The target is a MafI family immunity protein from Pseudomonadota, or possibly one domain of it. Its binding site is a mostly helical surface, and the binder is a nanobody of 123 residues. All structures and outcomes here are computed, so verdicts on binding describe a predicted interface that no experiment has checked.

Target sequence: MDIKTKISRFGEGLKGRLEPSIIDYDLEYIGNNEIVLAFEMLCDHIANYNVKLRQDEYNQIICIVNELKLDLNERYQYINPERNP

Starting nanobody: EVQLVESGGRLVRTGGSLRLSCAASGFTFSDAHMGWFRQAPGKEREVVAAIDRNPKFSTHASFVKGRFTISRDNAKNTVYLQMNSLKPEDTAVYYCAAFEFPARAGGPSRRYWGQGTQVTVSS

Structure prediction before any mutation:
Amino acid sequence: MDIKTKISRFGEGLKGRLEPSIIDYDLEYIGNNEIVLAFEMLCDHIANYNVKLRQDEYNQIICIVNELKLDLNERYQYINPERNP
Amino acid sequence: EVQLVESGGRLVRTGGSLRLSCAASGFTFSDAHMGWFRQAPGKEREVVAAIDRNPKFSTHASFVKGRFTISRDNAKNTVYLQMNSLKPEDTAVYYCAAFEFPARAGGPSRRYWGQGTQVTVSS
Repeated sequence: MDIKTKISRFGEGLKGRLEPSIIDYDLEYIGNNEIVLAFEMLCDHIANYNVKLRQDEYNQIICIVNELKLDLNERYQYINPERNP
Repeated sequence: EVQLVESGGRLVRTGGSLRLSCAASGFTFSDAHMGWFRQAPGKEREVVAAIDRNPKFSTHASFVKGRFTISRDNAKNTVYLQMNSLKPEDTAVYYCAAFEFPARAGGPSRRYWGQGTQVTVSS
């Protein structure tokens, strides 16, 4: 499964816990080939809107971070369910 | 009435720096997600950077990484774009954009655009 599909499916799975129009706005930029921007905005909205992730969902985020070769910085600590129960 | 008014665009030499500003009015700025976009002649408008209503959450397009920084001042209803290490390829009209999401589930989201400010980078 390619990285664009992984990010899109992850975002779609949050509809119900995060306003769908926010998710749609974030995922729009995958179509503009700004995959990192889309993913970072999605993660920032998870943090800012206090979305509670399951551990398996957080593990998916970490896998995507690694696949995109991003720095595992404080952005991702804000959404870690073990650190923000 | 919503207004987004960009300023700061001008002619600069390659390697130079600029700071763009966008003054916003007519909506609840502190609830809006803000962005900078640009459009060069003959090209589609493209995202440059985006910033959450919480200013600590921002992201930038890959082609400006490390060179441009978006920021916002919610007390002044202003969003900024600091542009460093400018290249001729950065020549474009730069647009400020605001994105309001619905206050209630199922409501409309709204996008607002400024009129743009011209940035020209000479060799």

Numbering runs sequentially along each chain, without an antibody scheme. The nanobody's CDR2 loop lies along the target from Leu37 to Tyr49 and reaches Arg75 and Tyr78. CDR1 meets target His45, CDR3 covers the stretch from Glu19 to Glu28, and the framework rests against target Tyr29, Glu34 and Leu37. Every change is made in the binder, and each step is compared with the current lead, initially the starting design.

True or false: p.Arg53Trp with p.Ser109Ile changes predicted binding very little? Arg53 in CDR2 rests against target Tyr49, while Ser109 in CDR3 only grazes target Ser21.

Result: False; predicted binding improves, and both changes enter the current lead. Trp53 lies against target Asn48, and Ile109 against Ser21 and Tyr25. Binder Phe101 gains contact with target Tyr49 and binder Gly107 a backbone hydrogen bond to Ser21, while binder Asp52 loses its packing against Asn48. The new hydrophobic side chains probably cover more surface, though neither can be credited alone.

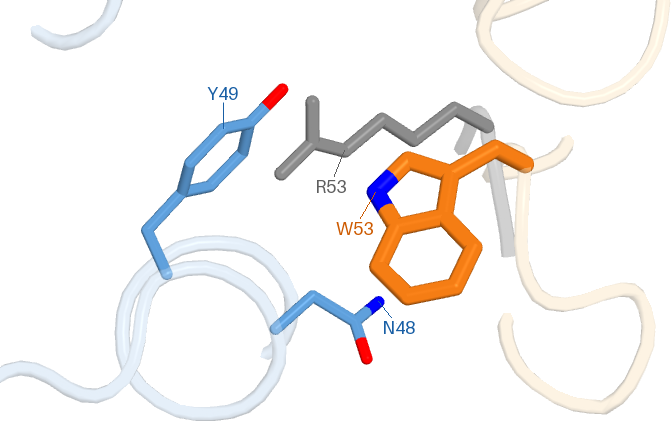
The p.Arg53Trp change, with the old side chain gray, the new one orange, and target Asn48 and Tyr49 blue. Throughout, dashed lines are the polar contacts of just the one model drawn; some don't hold up in repeat predictions, and the text doesn't count them.

Suppose p.Phe57Arg and p.Phe101Leu are present. Would the nanobody be a poorer predicted binder? Phe57 in CDR2 sits against target Asp44, Ala47, Asn48 and Tyr78, and Phe101 in CDR3 against Ile22, Tyr25, His45 and Tyr49.

Result: Yes, a much poorer one in the prediction. No reliable binding arrangement emerges. Losing two well-surrounded aromatic rings is the likely cause, but this step cannot separate their contributions.

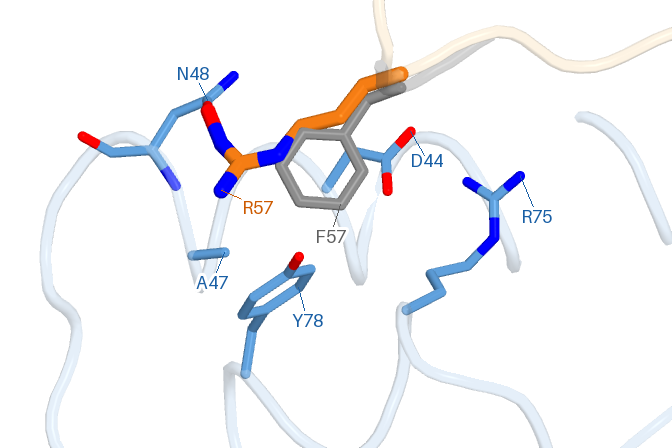
The p.Phe57Arg change with target Asp44, Ala47, Asn48, Arg75 and Tyr78.

What is your best estimate: does p.Ser58Asp strengthen, weaken or preserve modelled binding? Ser58 in CDR2 has a backbone hydrogen bond with target Arg75.

Result: It weakens modelled binding greatly, leaving the nanobody's placement uncertain. There are no dependable contacts to explain why. An added negative charge may be unwelcome where CDR2 runs past target Glu40 and Asp44.

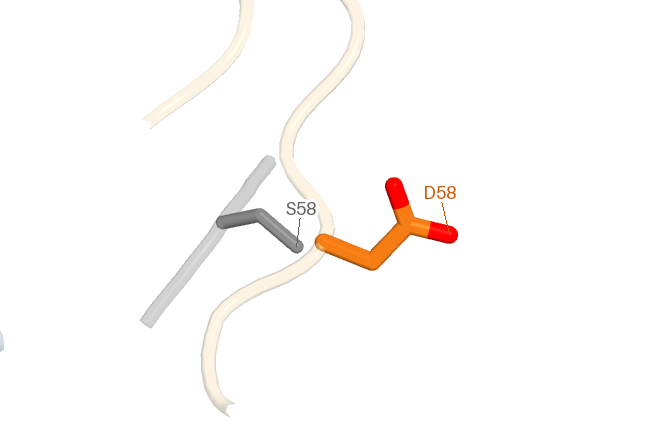
The p.Ser58Asp change, with no target residue near enough to draw.

True or false: p.Ala105Leu with p.Gly106Asn would boost predicted affinity? Both sit in CDR3, where Ala105 brushes target Glu19 and Gly106 has a backbone hydrogen bond to it.

Result: False; predicted affinity goes down. Leu105 presses against target Glu19 and Asn106 keeps the backbone bond, so the contacts do not explain the decline. Perhaps the loop needs glycine's conformational freedom.

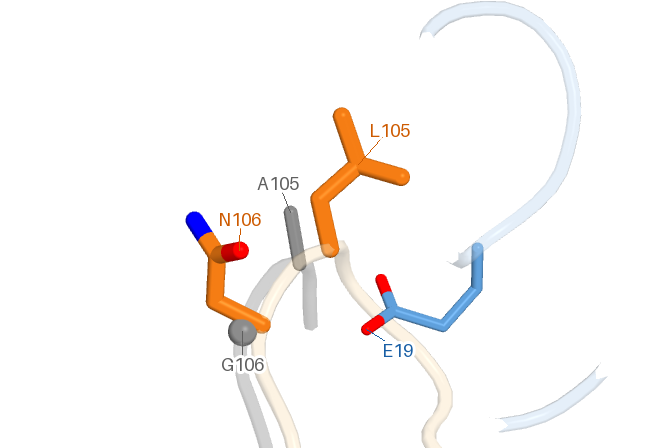
The p.Ala105Leu and p.Gly106Asn changes beside target Glu19.

True or false: p.Phe57Leu with p.Ile109Pro makes little difference to computed binding? Phe57 contacts target Asp44, Ala47, Asn48 and Tyr78, while Ile109 covers Ser21 and Tyr25.

Result: False; computed binding deteriorates sharply, and the complex cannot be modelled with confidence. Leucine lacks phenylalanine's broad face, and proline restricts the backbone. Either could be responsible.

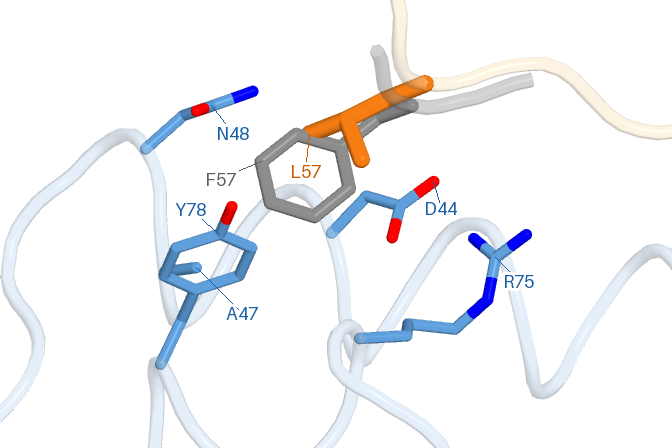
The p.Phe57Leu change with target Asp44, Ala47, Asn48, Arg75 and Tyr78.

Suppose the current lead carries p.His33Thr and p.Ser58Thr. Would it be expected to bind less well? His33 in CDR1 touches and hydrogen-bonds to target His45 in the starting model, and Ser58 has its backbone bond to target Arg75.

Result: Yes, it is predicted to bind far less well, with no trustworthy placement. Threonine may be too short to replace the histidine ring, or its branching may disturb the backbone at position 58.

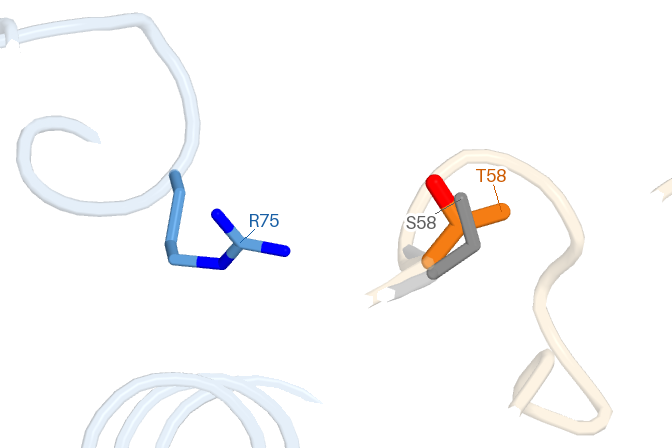
The p.Ser58Thr change beside target Arg75.

Would you estimate that p.Trp53Asn with p.Ser58His strengthens, weakens or preserves binding? Trp53 leans on target Asn48, and Ser58 makes the backbone bond to target Arg75.

Result: The pair roughly preserves it, by this estimate, and the current lead stays. Asn53 hydrogen-bonds to target Asn48, His58 keeps the backbone bond, and binder His33 gains contact with target Tyr49. A polar bond may stand in for tryptophan's packing, although the two changes could also offset each other.

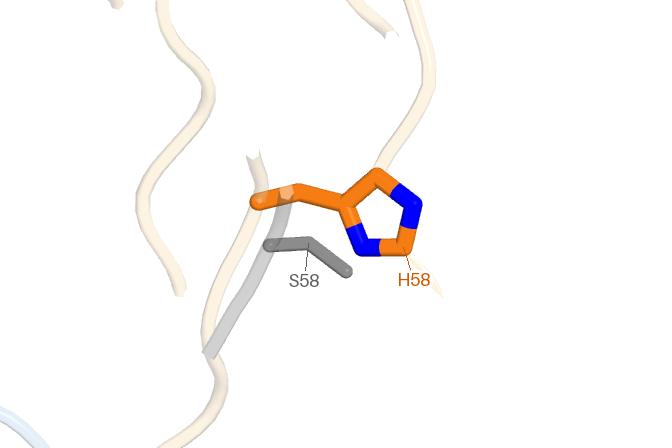
The p.Ser58His change, with no target residue within drawing distance.

True or false: p.Lys56Val with p.Phe57Val would raise computed affinity? Lys56 in CDR2 lies along target Tyr78 and hydrogen-bonds to it, while Phe57 meets Asp44, Ala47, Asn48 and Tyr78.

Result: False; computed affinity falls steeply. Both valines only skim those partners, and binder Thr59 loses its contact with target Leu37 and its hydrogen bond to Glu40. New contacts from binder His33, Trp53 and Asn54 do not compensate. Valine seems too short to fill this region.

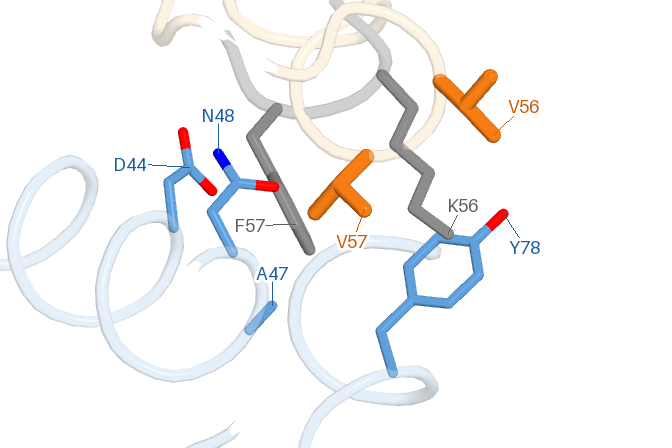
The p.Phe57Val and p.Lys56Val changes, with the old binder overlaid on the new pose beside target Asp44, Ala47, Asn48 and Tyr78.

True or false: p.Asp52Asn leaves predicted binding nearly unchanged? Asp52 in CDR2 hydrogen-bonds to target Asn48.

Result: False; predicted binding deteriorates greatly. Asn52 keeps that bond, and binder Lys56 gains a salt bridge to target Glu74. However, binder Ser62 loses its hydrogen bond to target Glu34, and binder Phe101 and Pro102 lose contact with Tyr49 and Glu19, respectively. Since the two side chains are similar in shape, aspartate's charge may help seat the wider interface.

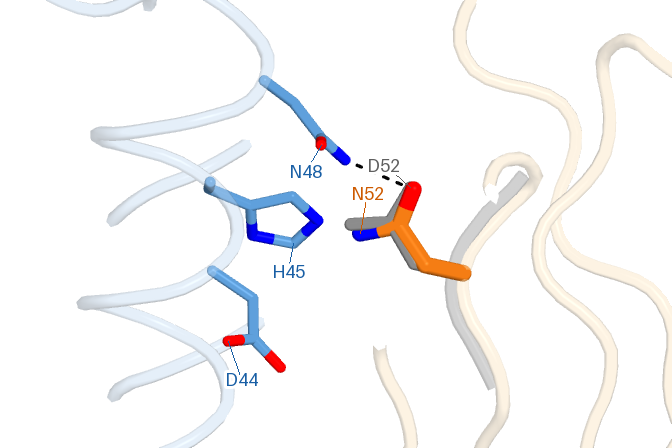
The p.Asp52Asn change with target Asp44, His45 and Asn48.

Suppose p.Phe101Thr is the only change. Would modelled binding suffer? Phe101 sits among target Ile22, Tyr25, His45 and Tyr49.

Result: Yes, modelled binding suffers badly, and no convincing complex emerges. A small polar side chain probably cannot fill this largely aromatic hollow between helices.

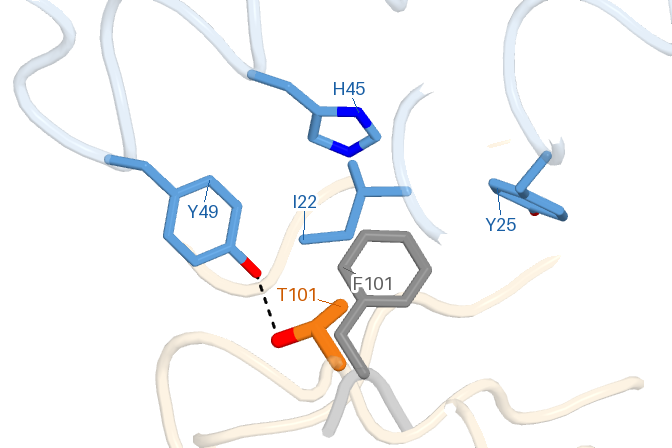
The p.Phe101Thr change among target Ile22, Tyr25, His45 and Tyr49.

What would you expect of p.Gly106Lys: stronger, weaker or similar binding? Gly106 has a backbone hydrogen bond to target Glu19.

Result: Weaker, by this prediction. Despite their opposite charges, Lys106 only grazes target Glu19, and the backbone bond disappears. Binder Phe101 also loses contact with target Tyr49. Together with the earlier asparagine variant, this suggests that the loop's shape favors glycine.

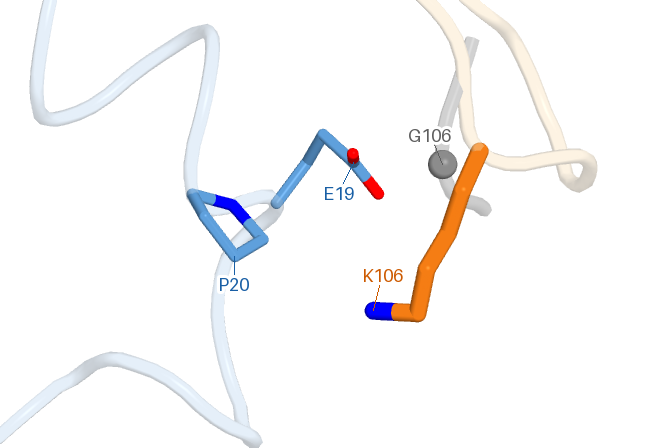
The p.Gly106Lys change beside target Glu19 and Pro20.

True or false: p.Trp53Gln would increase predicted affinity? Trp53 rests against target Asn48.

Result: False; predicted affinity drops a long way. Gln53 makes only faint contact with target Asn48, and binder Phe101 loses target Tyr49. Glutamine supplies neither tryptophan's packing nor the hydrogen bond seen with asparagine, which may explain the difference.

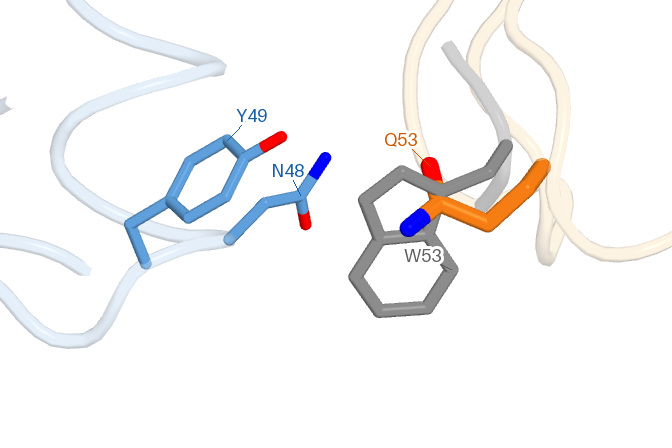
The p.Trp53Gln change beside target Asn48 and Tyr49.

True or false: p.Lys56Arg has very little effect on computed binding? Lys56 touches and hydrogen-bonds to target Tyr78.

Result: False; computed binding improves, and Arg56 joins Trp53 and Ile109 in the current lead. It lies against target Tyr78 without the hydrogen bond. Binder His33 gains a hydrogen bond to target Tyr25, while binder Phe101 loses contact with Tyr49. Arginine's flat, positively charged end may suit the tyrosine ring better than lysine's tip does.

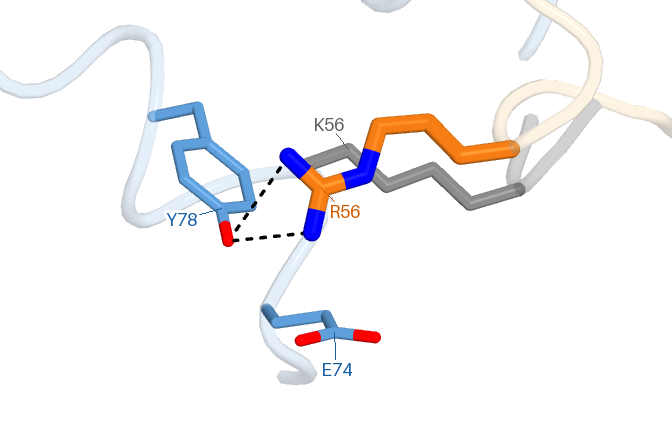
The p.Lys56Arg change beside target Glu74 and Tyr78.

Suppose p.Asn54Trp and p.Phe99Tyr are added. Would the predicted binding be poorer? In the current lead, Asn54 in CDR2 hydrogen-bonds to target Asn48, and Phe99 in CDR3 contacts target Tyr25.

Result: Yes, it is predicted to be poorer. Trp54 settles against target Ala47 and Tyr78, Tyr99 stays on Tyr25, and binder Pro55, Phe101 and Pro102 gain contacts. But the bond from position 54 is gone. Binder Trp53 also loses a hydrogen bond to target Tyr49, Arg56 its contact with target Tyr78, and Arg111 its salt bridge to target Glu28. The extra packing apparently does not repay these losses.

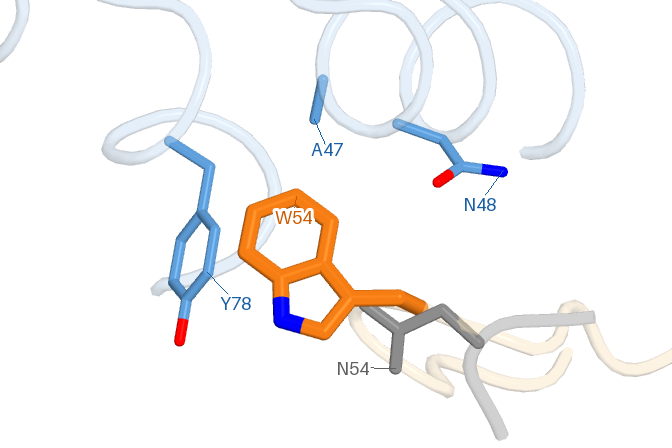
The p.Asn54Trp change with target Ala47, Asn48 and Tyr78.

By your best estimate, does p.His33Tyr strengthen, weaken or preserve binding? His33 now touches and hydrogen-bonds to target Tyr25.

Result: It weakens predicted binding severely. Tyr33 rests on target His45 instead. Binder Arg111 gains contact with target Tyr25, but framework Phe37 loses target Tyr29, and binder Trp53 loses its bond to Tyr49. The larger ring may shift how the nanobody sits.

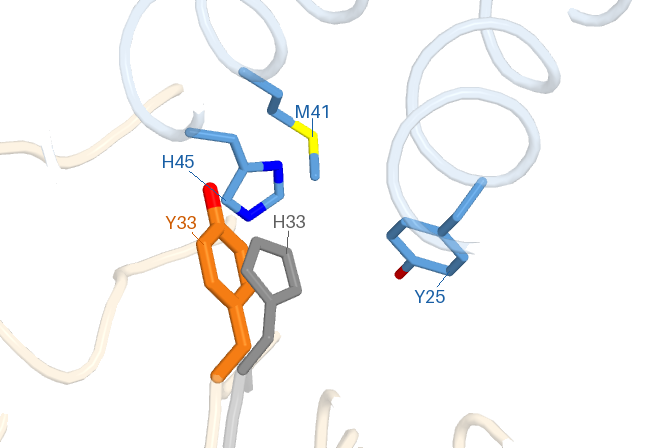
The p.His33Tyr change with target Tyr25, Met41 and His45.

True or false: p.Ala32Tyr with p.Ala103Lys would boost modelled affinity? Neither Ala32 in CDR1 nor Ala103 in CDR3 touches the target consistently.

Result: False; modelled affinity falls sharply, and the binding arrangement becomes uncertain. The contacts offer no explanation, though larger side chains might distort the loops.

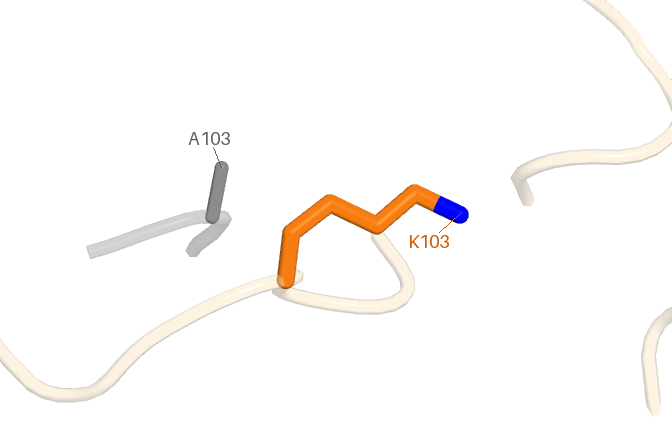
The p.Ala103Lys change, with no target residue close enough to show.

True or false: p.Phe99Ile scarcely alters predicted binding? Phe99 lies against target Tyr25.

Result: False; predicted binding deteriorates greatly. Ile99 still contacts target Tyr25, and binder Arg111 joins it there, but binder His33 and Trp53 lose their hydrogen bonds to target Tyr25 and Tyr49, respectively. An aromatic ring at 99 may help keep these partners aligned.

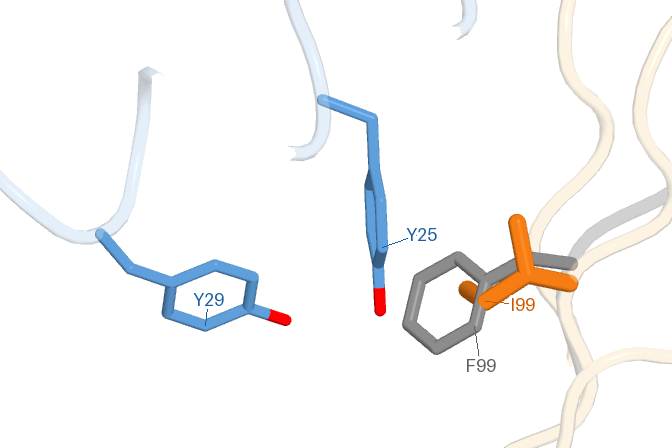
The p.Phe99Ile change beside target Tyr25 and Tyr29.

The best design overall carries p.Arg53Trp, p.Lys56Arg and p.Ser109Ile. Its predicted binding is far better than the starting design's, and its interface is modelled with moderate confidence.

Final nanobody: EVQLVESGGRLVRTGGSLRLSCAASGFTFSDAHMGWFRQAPGKEREVVAAIDWNPRFSTHASFVKGRFTISRDNAKNTVYLQMNSLKPEDTAVYYCAAFEFPARAGGPIRRYWGQGTQVTVSS

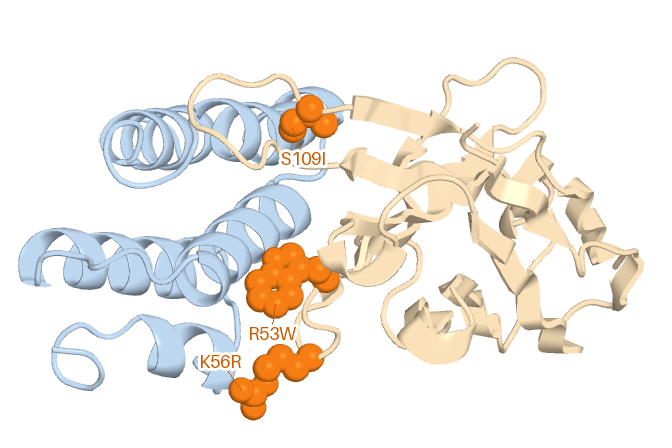
The whole final complex, with the target pale blue, the binder pale orange, and side chains that differ from the start as orange spheres.

The predictions favor a binder that meets this target's helices with aromatic rings: Phe57 against target Asp44, Ala47 and Asn48, Phe101 among Ile22, Tyr25 and His45, and Phe99 against Tyr25. Around these, they favor binder Arg56 on target Tyr78, and the hydrophobic pair Trp53 and Ile109, which arrive together. Asn53 with His58 is a roughly equal alternative to Trp53 with Ser58, though it is tried only alongside Lys56.

The favored polar contacts run from binder His33 to target Tyr25, Asp52 to target His45 and Asn48, Asn54 to target Asn48, and Gly106, through a backbone bond, to target Glu19. Binder Thr59, Arg111 and the framework's Phe37, Val47 and Ser62 complete the modelled interface, although no step tests them directly.

The predictions argue against replacing the phenylalanines with nonaromatic residues, neutralizing Asp52, putting aspartate at 58 or glutamine at 53, enlarging His33 or Gly106, and adding bulk at 32 and 103 together. Judge each change across the whole interface, because a side chain can keep its own partner while contacts elsewhere come apart.